The target was a TNase-like domain-containing protein, or possibly one domain of it, and the binder was an antibody Fv made of VH and VL chains.

Target sequence: MADVIYGIVTEVIDGDTFKVKVYYQSANNKAKYGDNETVRIANIDAPEIPSAAGLRAKVHLENKLKGRNVRLEIQARDTYGRLVCKVRLA

Starting binder: VH: EVKLEESGGGLVQPGGSMKLSCATSGFDLSKFFMDWVRQSPEKGLEWVAEILTEFYGGATYYAESVKGRFTISRDDSKRRVYLQMNTLRAEDTGIYYCTGLPSKDTYFQYWGQGTLVTVSA VL: DVVMTQTPLSLPVSLGNQASISCRSSQSLLTKNGITYLHWYLQKPGQSPKLLIYKVSNRASGVPDRFSGSGSGTDFTLKISRVEAEDLGVYFCSQALYSPETFGSGTKLEIK

This is the structural model for those sequences.
């Protein structure tokens, strides 16, 4: 069973990475998560910013997620300290 | 082995319509942005359209010269990309390549053999 | 749109000699991350374009080391140290920093 948290998306960094302010963590979680986390979307690779394709992807992720509530199913924490997550709008 | 195979080109009169298809294999299409690039003697290589992955809502982008006339689409379950071309003009004549933009990169790494579109009265 | 200007448009060269192709962009391609999204493609006769060099100077898989790329800002160069018959075709530069992505007009490499 993967750990689950809920948060509000505060900043989109690029087409596959965003910051979240965490407001709920499941009591069944195996770990404790911070109030603010950086999320890397699982199984998605976006082109680099500042390239043209990277900016197109970032803009659409902003339109989809910025300011929204999200449910995050955590798969791992990567070597940069980001949470690798499956992401759904809550 | 990655393969992209375009089809559906041919001769069409100005004002006509045509739908191109790109059959893909050897990679997970659902994780790739897909593009059409065309080539003509007068204008060389021209980017035409891009469709993002379904994660990004299948968002589409078009060159100014084709906006409102062309529609790019994808069907990941069938491993296909399409280009619907309406209100064709002589200047749309060229070889149309389906291209793949691999994850994390900004270059057109995979190209099909191309399909010729000729718009002539 | 960013205009990519290549010179020369036609480049006859003897086998074994060096070839040099210039590509200039109408806008600077400098970025804050230090990466320049300038790529080179080769289209051999009767074939589709294939990636040759990416991000100015990186050879794509299977590309011989006689191909090298250099440059910065607005000025870029592709060099072939010893031209072989298989190098025949049209070379295109392209930029992927600004939307829309754009290509140079091409340089046709011809064997004398």
């Amino acid at each position: 069973m993967a750990d689950v948290i809920y948060g509000i998306v505060t900043e989109v960094i690029d087409g596959d990475t965003f910051k979240v302010k965490v407001y709920y963590q499941s009591a069944n979680n195996k770990a404790k998560y911070g109030d603010n986390e950086t999320v890397r979307i699982a199984n998605i690779d976006a082109p680099e910013i500042p390239s043209a394709a990277g900016l197109r992807a970032k803009v659409h992720l902003e339109n989809k997620l910025k300011g929204r509530n999200v449910r995050l199913e955590i798969q791992a924490r990567d070597t940069y300290g980001r949470l690798v997550c499956k992401v759904r709008l809550a | 082995e990655v393969k992209l195979e375009e089809s559906g080109g041919g001769l069409v009169q100005p004002g006509g319509s045509m739908k191109l298809s790109c059959a893909t294999s050897g990679f997970d299409l659902s994780k790739f942005f897909m593009d059409w690039v065309r080539q003509s003697p007068e204008k060389g290589l021209e980017w035409v359209a891009e469709i993002l992955t379904e994660f990004y809502g299948g968002a589409t982008y078009y060159a100014e010269s084709v906006k409102g006339r062309f529609t790019i689409s994808r069907d990941d379950s069938k491993r296909r990309v399409y280009l619907q071309m309406n209100t064709l003009r002589a200047e749309d004549t060229g070889i149309y390549y389906c291209t793949g933009l691999p994850s994390k990169d900004t270059y057109f790494q995979y190209w099909g053999q191309g399909t010729l579109v000729t718009v002539s009265a | 749109d960013v205009v990519m200007t290549q010179t020369p448009l036609s480049l006859p060269v003897s086998l074994g000699n060096q070839a040099s192709i210039s590509c200039r962009s109408s806008q600077s391609l400098l970025t804050k991350n230090g990466i320049t999204y300038l790529h080179w493609y080769l289209q051999k006769p009767g074939q589709s374009p294939k990636l040759l060099i990416y991000k100015v100077s990186n050879r794509a898989s299977g590309v011989p080391d006689r191909f090298s790329g250099s440059g910065s800002g607005t000025d870029f160069t592709l060099k072939i140290s010893r031209v072989e018959a298989e190098d025949l075709g049209v070379y295109f530069c392209s930029q992927a920093l600004y939307s829309p992505e754009t290509f140079g007009s091409g340089t046709k490499l011809e064997i004398k």

The site comprised the target's loop from Asn43 to Ser51, the helix carrying Ala52 to Lys64, and nearby Gly15, Asp16, Arg40 and Ile41. Binder residues are marked VH or VL and numbered sequentially along each chain, not by an antibody scheme; unmarked residues are the target's. All structures, and all verdicts on binding, came from computation rather than measurement. Each variant was compared with the parent sequence, the best design up to that point.

## Variant 1: three CDRs

The swaps were VH Phe55Pro, VH Thr106Val and VL Leu97Ser. VH Phe55 had rested on Ile41, Ile44 and Leu61, its backbone bonding to Lys64. VH Thr106 had touched Ser51, and VL Leu97 had met Pro50 and the Ala52 backbone. Built from the parent sequence, this variant was predicted to be a much weaker binder. No reliable pose emerged, though lost hydrophobic packing was a plausible cause.

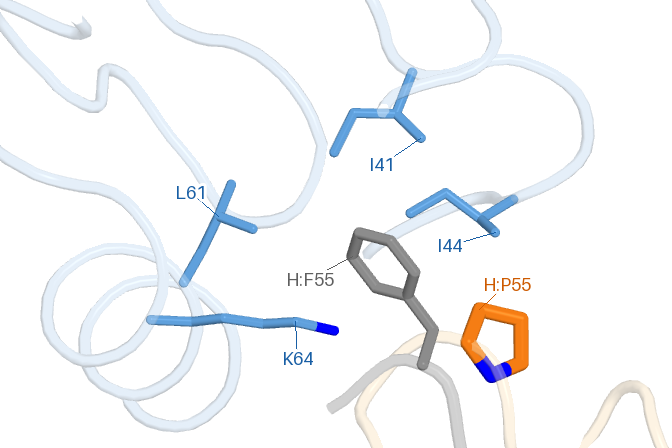
VH Phe55Pro beside Ile41, Ile44, Leu61 and Lys64, with the old side chain gray, the new orange and target residues blue. Dashes in these pictures mark polar contacts in a single prediction; the text follows the consensus of the predictions, so the two can differ.

## Variant 2: two tyrosines

VH Tyr56Ser came with VL Tyr98Asn. VH Tyr56 had hydrogen-bonded to the Gly15 backbone and lain against Ile44, Ala57 and His60, while VL Tyr98 had grazed Ala52. In the model, this variant seemed to bind less strongly. Its placement was uncertain, and neither swap could be singled out.

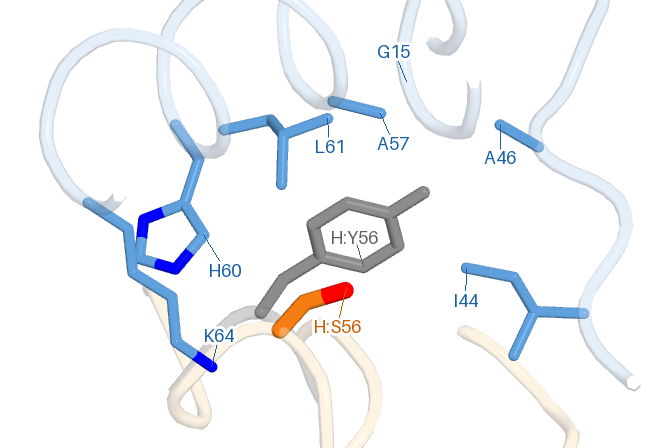
VH Tyr56Ser near Gly15, Ile44, Ala57 and His60.

## Variant 3: CDR-L3

VL Tyr98Asn, at the edge of Ala52, was now paired with VL Glu101Asp, which altered a salt-bridge partner of Arg56. If both were introduced, binding was expected to weaken. Each new residue only brushed Ala52. The shorter acid apparently could not reach Arg56, although the tyrosine swap may also have contributed.

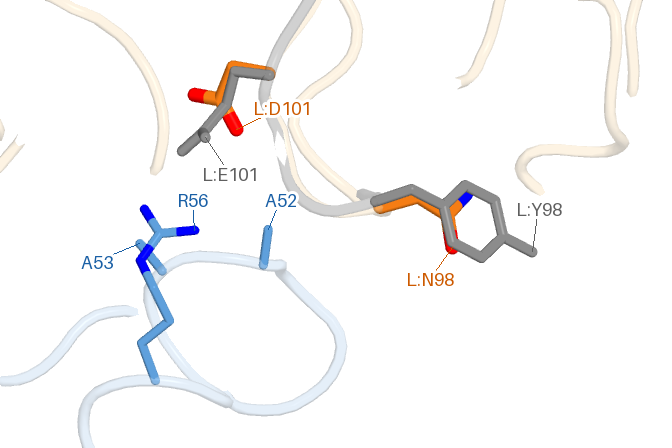
VL Glu101Asp and VL Tyr98Asn near Ala52, Ala53 and Arg56.

## Variant 4: two leucines

VH Leu52His changed a residue that skimmed Arg56, Ala57 and His60, and VL Leu97Glu changed the one lying on Pro50. Owing to these swaps, the modelled complex weakened greatly. There was no dependable pose, but a carboxylate would presumably be a poor partner for proline's nonpolar ring.

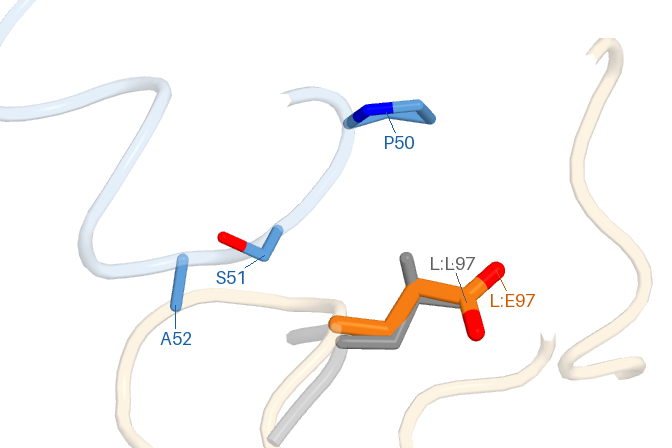
VL Leu97Glu beside Pro50, Ser51 and Ala52.

## Variant 5: VL hydroxyls

The swaps were VL Tyr37Asp and VL Ser99Arg. VL Tyr37 had hydrogen-bonded to Glu48 and covered Pro50 and Ser51, while VL Ser99 had bonded to Arg56. In this variant, the binder's predicted hold was weaker. The pose was unresolved, but repulsion was a reasonable suspect, since each swap put a charge where it would face a like one.

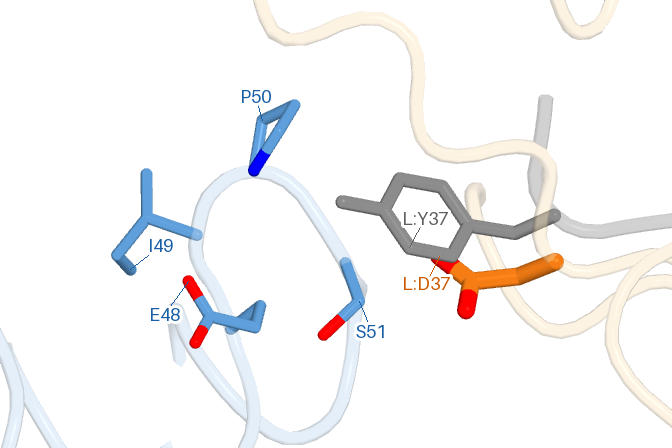
VL Tyr37Asp beside Glu48, Ile49, Pro50 and Ser51.

## Variant 6: CDR-H2 and VL

VH Tyr56Thr removed the ring reaching Gly15. With it came VL Ile35Val, at the fringe of Glu48, and VL Ala96Phe, whose backbone bonded to Ala52. For this variant, the computed strength of binding roughly persisted. VH Thr56 touched His60 and made a backbone hydrogen bond with it, the VL contacts survived, and VH Phe55 lost Leu61. The tyrosine thus appeared dispensable in this combination, and the parent sequence was retained.

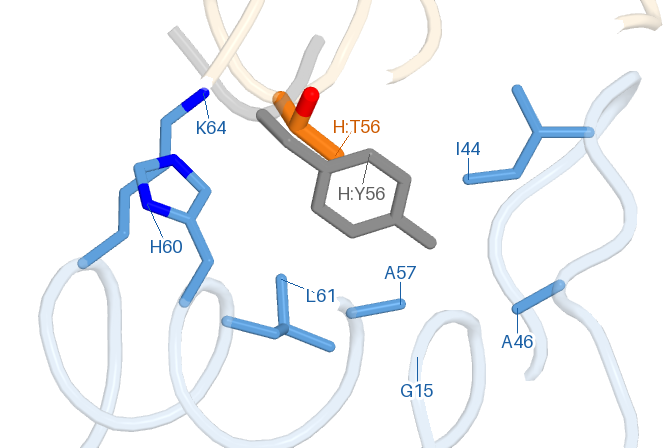
VH Tyr56Thr near Gly15, Ile44, Ala57 and His60.

## Variant 7: CDR-H3 and CDR-L3

VH Asp105Thr changed a residue grazing Pro47, and VL Ala96Ser changed the side chain at the backbone link to Ala52. This variant was predicted to be the stronger binder, and it became the parent sequence. Both contacts remained, while VL Asn33 lost its bond to the Ile49 backbone, so contacts did not explain the gain. Removing an acid near a loop bearing Asp45 and Glu48 may have helped.

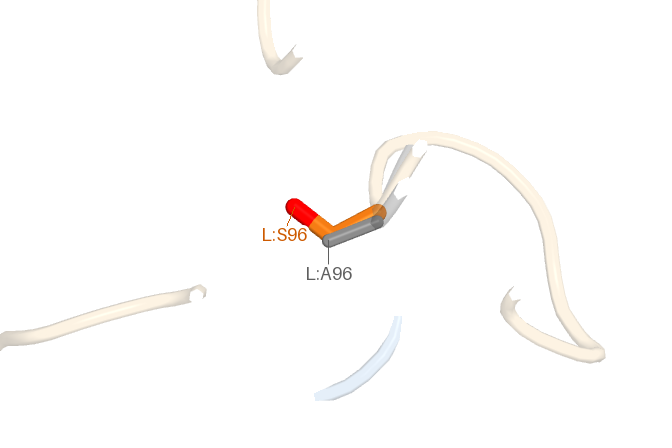
VL Ala96Ser, with no target residue close enough to be drawn.

## Variant 8: CDR-H1 and CDR-H2

The swaps were VH Phe33Met, VH Gly57Tyr and VH Ala59Asp. The phenylalanine had spanned Pro47 and Ala57, the glycine had lacked a steady contact, and the alanine had touched His60. The variant seemed, by prediction, to bind far less strongly.

VH Met33 kept only Pro47. VH Tyr57 reached Lys64, and VH Asp59 and VH Leu52 engaged His60, but VH Trp47 left Arg56 and VH Phe55 lost its bond to Lys64. The new contacts apparently could not repay the disturbed ones.

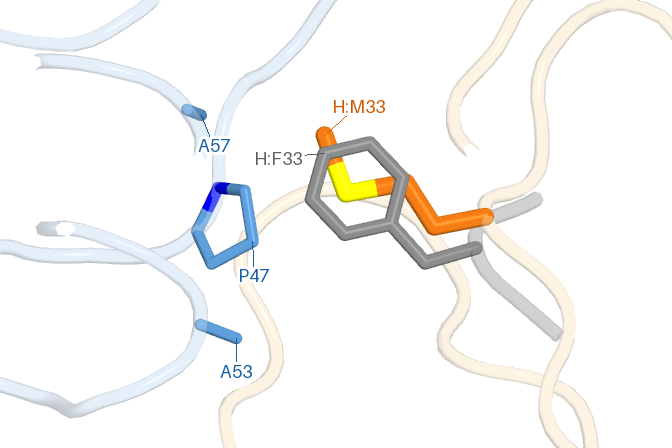
VH Phe33Met near Pro47, Ala53 and Ala57.

## Variant 9: VH 56 and VL 96

VH Tyr56Met replaced the partner of Gly15, and VL Ser96Leu enlarged the residue linked to Ala52. If these swaps were made, binding was predicted to weaken. VH Met56 lay on Ile44, Ala57 and His60 but missed Gly15, and VH Phe55 lost Leu61. VL Leu96 kept the backbone bond. Variant 6 had tolerated similar losses and a bulky VL 96, so the cause remained unclear.

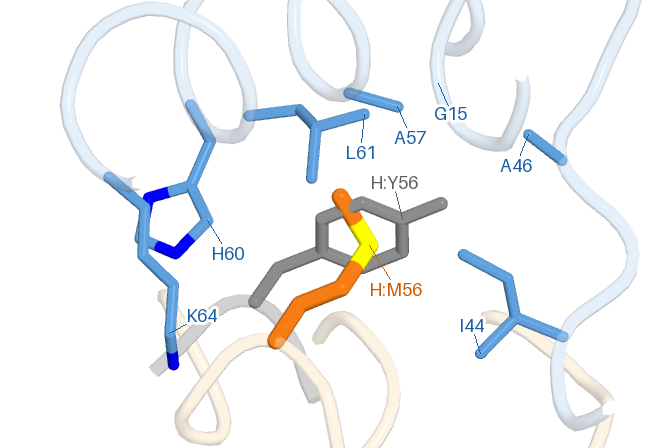
VH Tyr56Met near Gly15, Ile44, Ala57 and His60.

## Variant 10: VH 56 and VL 99

VH Tyr56Phe deleted the hydroxyl facing Gly15, while VL Ser99Asn altered a hydrogen-bond partner of Arg56. Owing to the pair, the computed complex weakened. The ring kept its packing and VL Asn99 still bonded to Arg56, but the Gly15 bond vanished, as did VL Tyr37's packing against Glu48. These losses may have mattered, though variant 6 had managed without the Gly15 bond.

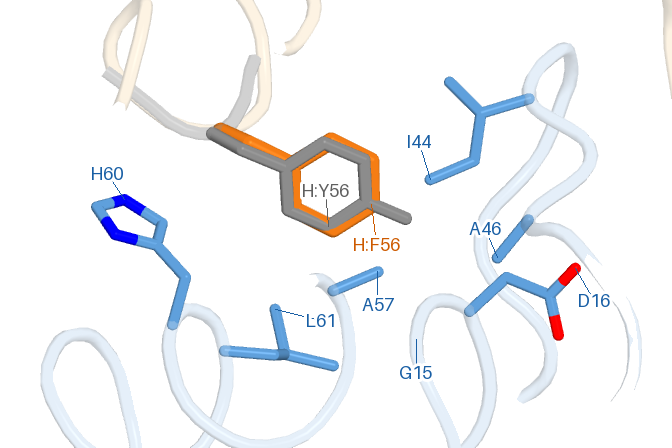
VH Tyr56Phe near Gly15, Asp16, Ile44 and His60.

## Variant 11: around Pro50

VL Thr31Pro and VL Leu97Ile both changed residues resting on Pro50. In this variant, the modelled hold was essentially unchanged, and the parent sequence stayed. Both newcomers still met Pro50, and VL Ile97 preserved the backbone bond to Ala52. Nonpolar side chains of similar size seemed to serve here.

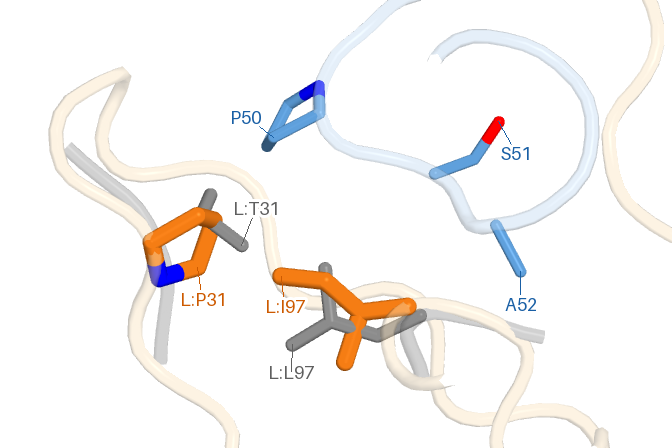
VL Leu97Ile and VL Thr31Pro beside Pro50, Ser51 and Ala52.

## Variant 12: facing the helix

VH Glu50Leu replaced a salt-bridge partner of Arg56, and VH Ala59Leu enlarged a contact with His60. For this variant, the predicted strength of binding shrank sharply. No trustworthy pose was found. Arg56 would have lost a countercharge, and the larger residue might have crowded His60.

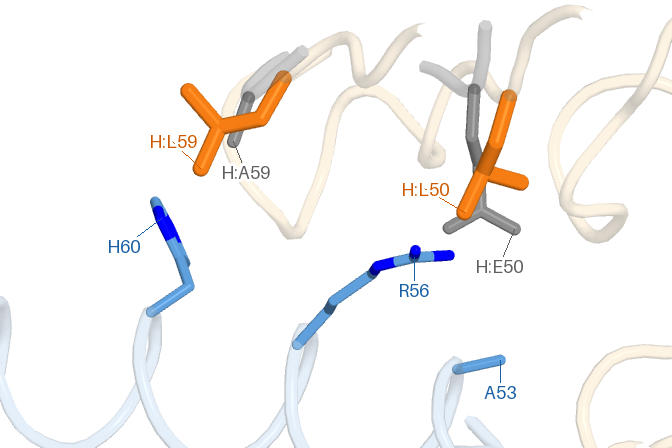
VH Glu50Leu and VH Ala59Leu near Ala53, Arg56 and His60.

## Variant 13: VH 101 and VL 35

The swaps were VH Leu101Arg and VL Ile35Lys. The leucine had only skimmed Pro47 and Ala53, and the isoleucine Glu48. Against the parent sequence, this variant was computed to be the stronger binder, and it took over that role.

VL Lys35 formed a salt bridge with Glu48 and VL Asn33 regained the Ile49 backbone, although VH Ser103 lost a hydrogen bond to Asp45. VH Arg101 sat near the like charge of Arg56. The salt bridge was the likelier benefit, but neither swap was tested alone.

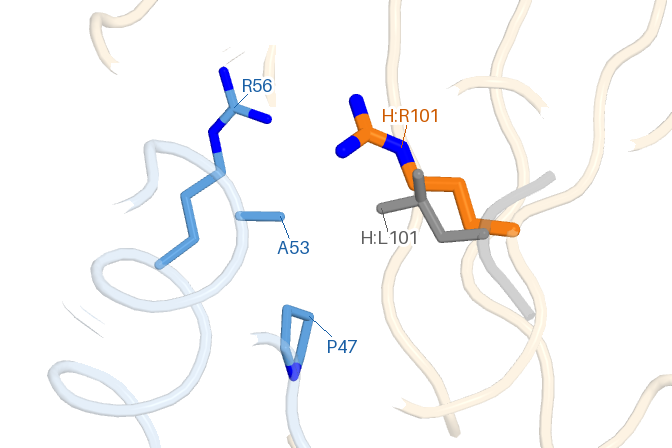
VH Leu101Arg near Pro47, Ala53 and Arg56.

## Variant 14: CDR-H1 and CDR-H3

VH Phe33Ile replaced the ring spanning Pro47 and Ala57, and VH Ser103Gln lengthened a residue just touching Asp45. The model suggested that this variant bound much less strongly. VH Ile33 kept only Pro47, which VH Thr106 now also met, and VH Gln103 merely brushed Ile44 through Pro47. As in variant 8, the Ala57 contact disappeared, hinting that the ring's reach mattered.

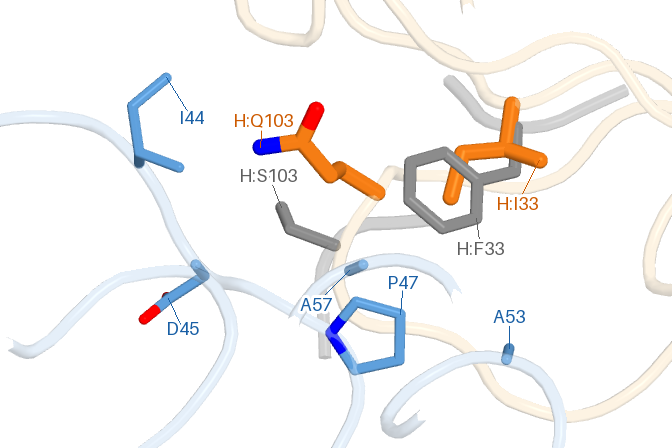
VH Ser103Gln and VH Phe33Ile near Ile44, Asp45, Pro47 and Ala57.

## Variant 15: VH 102 and VL 37

VH Pro102His changed a residue with no steady target contact, and VL Tyr37Phe removed a hydroxyl bonded to Glu48. If both were introduced, binding was expected to stay about the same, so neither was kept at this stage. VH His102 also made no lasting contact, while VL Phe37 lay along Glu48 through Ser51. The ring seemed sufficient, perhaps because VL Lys35 and VL Lys55 already paired with Glu48.

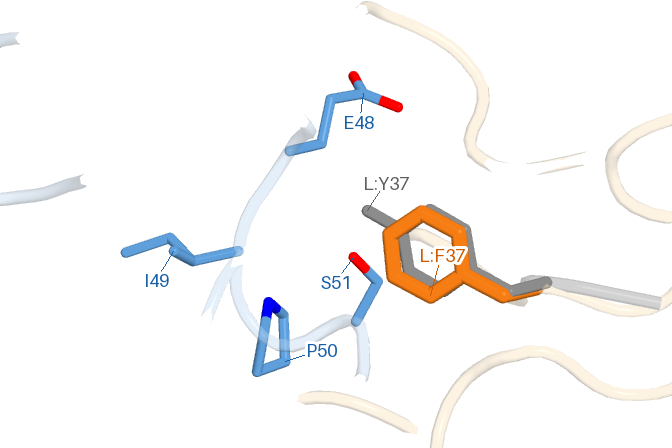
VL Tyr37Phe beside Glu48, Ile49, Pro50 and Ser51.

## Variant 16: around Arg56 and Pro50

The swaps were VH Leu52Glu, VL Leu97Trp and VL Ser99Phe. VH Leu52 had leaned on Arg56, VL Leu97 on Pro50, and VL Ser99 had hydrogen-bonded to Arg56. Owing to these changes, the predicted complex weakened greatly. The pose was unreliable, but the large rings may have overfilled the space near Pro50 and Arg56.

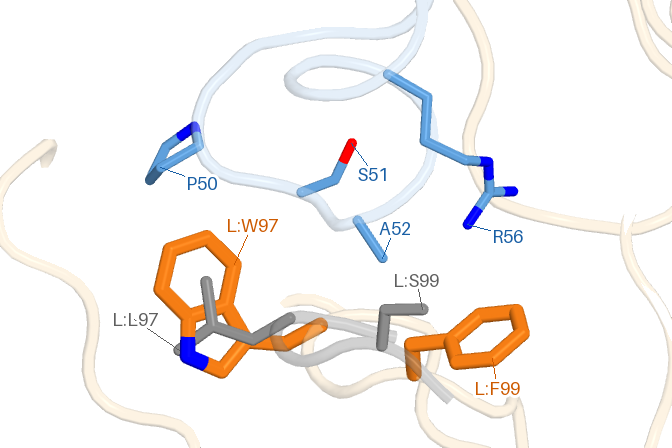
VL Leu97Trp and VL Ser99Phe near Pro50, Ala52 and Arg56.

## Variant 17: CDR-H3 and VL 37

VH Pro102His and VL Tyr37Phe were tried again, now with VH Thr105Gly, which trimmed a residue grazing Pro47. In this variant, the binder's predicted hold was stronger, and all three swaps were carried forward.

VH Gly105 still only grazed Pro47, and VL Phe37 packed as in variant 15. However, VH Lys104 gained a backbone-to-backbone bond with Glu48, VH Arg101 settled on Ala53, and VH Phe55 packed against Lys64. Only the glycine distinguished this variant from variant 15, so it accounted for the gain in this background, perhaps by letting CDR-H3 bend toward the target.

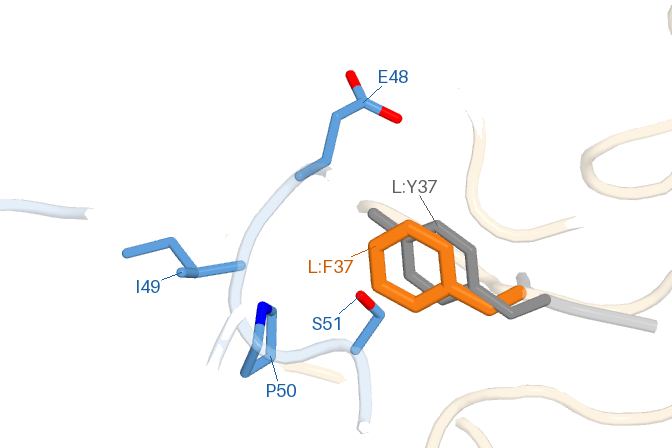
VL Tyr37Phe, in this combination, beside Glu48, Ile49, Pro50 and Ser51.

## The overall best design

Variant 17 was the best design, with a confidently modelled interface and far stronger predicted binding than the start. It carried VH Leu101Arg, VH Pro102His, VH Asp105Gly (by way of threonine), VL Ile35Lys, VL Tyr37Phe and VL Ala96Ser.

Final binder: VH: EVKLEESGGGLVQPGGSMKLSCATSGFDLSKFFMDWVRQSPEKGLEWVAEILTEFYGGATYYAESVKGRFTISRDDSKRRVYLQMNTLRAEDTGIYYCTGRHSKGTYFQYWGQGTLVTVSA VL: DVVMTQTPLSLPVSLGNQASISCRSSQSLLTKNGKTFLHWYLQKPGQSPKLLIYKVSNRASGVPDRFSGSGSGTDFTLKISRVEAEDLGVYFCSQSLYSPETFGSGTKLEIK

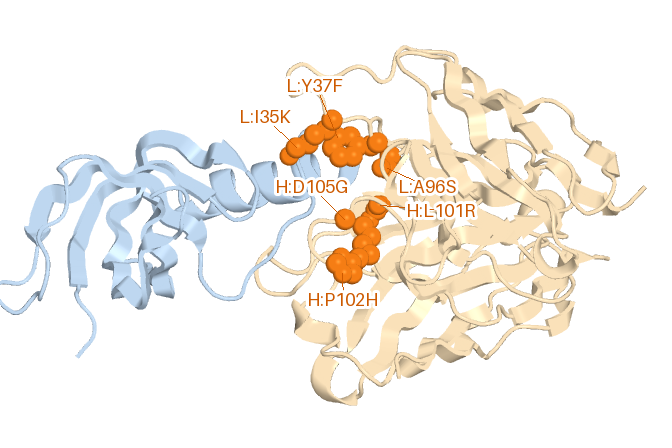
The whole final complex, with the target pale blue, the binder pale orange and side chains that differ from the start as orange spheres.

## What the target wanted

The predictions favored complementary charge at two places. Arg56 was met by glutamates at VH 50 and VL 101, supported by VL Ser99, and Glu48 by lysines at VL 35 and VL 55.

They also favored aromatic rings on the nonpolar patches: VH Phe33 across Pro47 and Ala57, VH Phe55 on Ile41, Ile44 and Leu61, and VL 37 along Glu48 to Ser51. Pro50 suited leucine or isoleucine at VL 97, and His60 a small VH Ala59. VH Tyr56 was retained, though threonine was tolerated in one combination. Glycine was favored at VH 105, beside the backbone bond to Glu48.

Since swaps came in groups, the warnings were tentative. The predictions argued against shortening or removing the acids around Arg56, putting an acid at VL 37, replacing the phenylalanines at VH 33 and VH 55, and placing polar or oversized side chains at VL 97 or bulky ones at VL 99.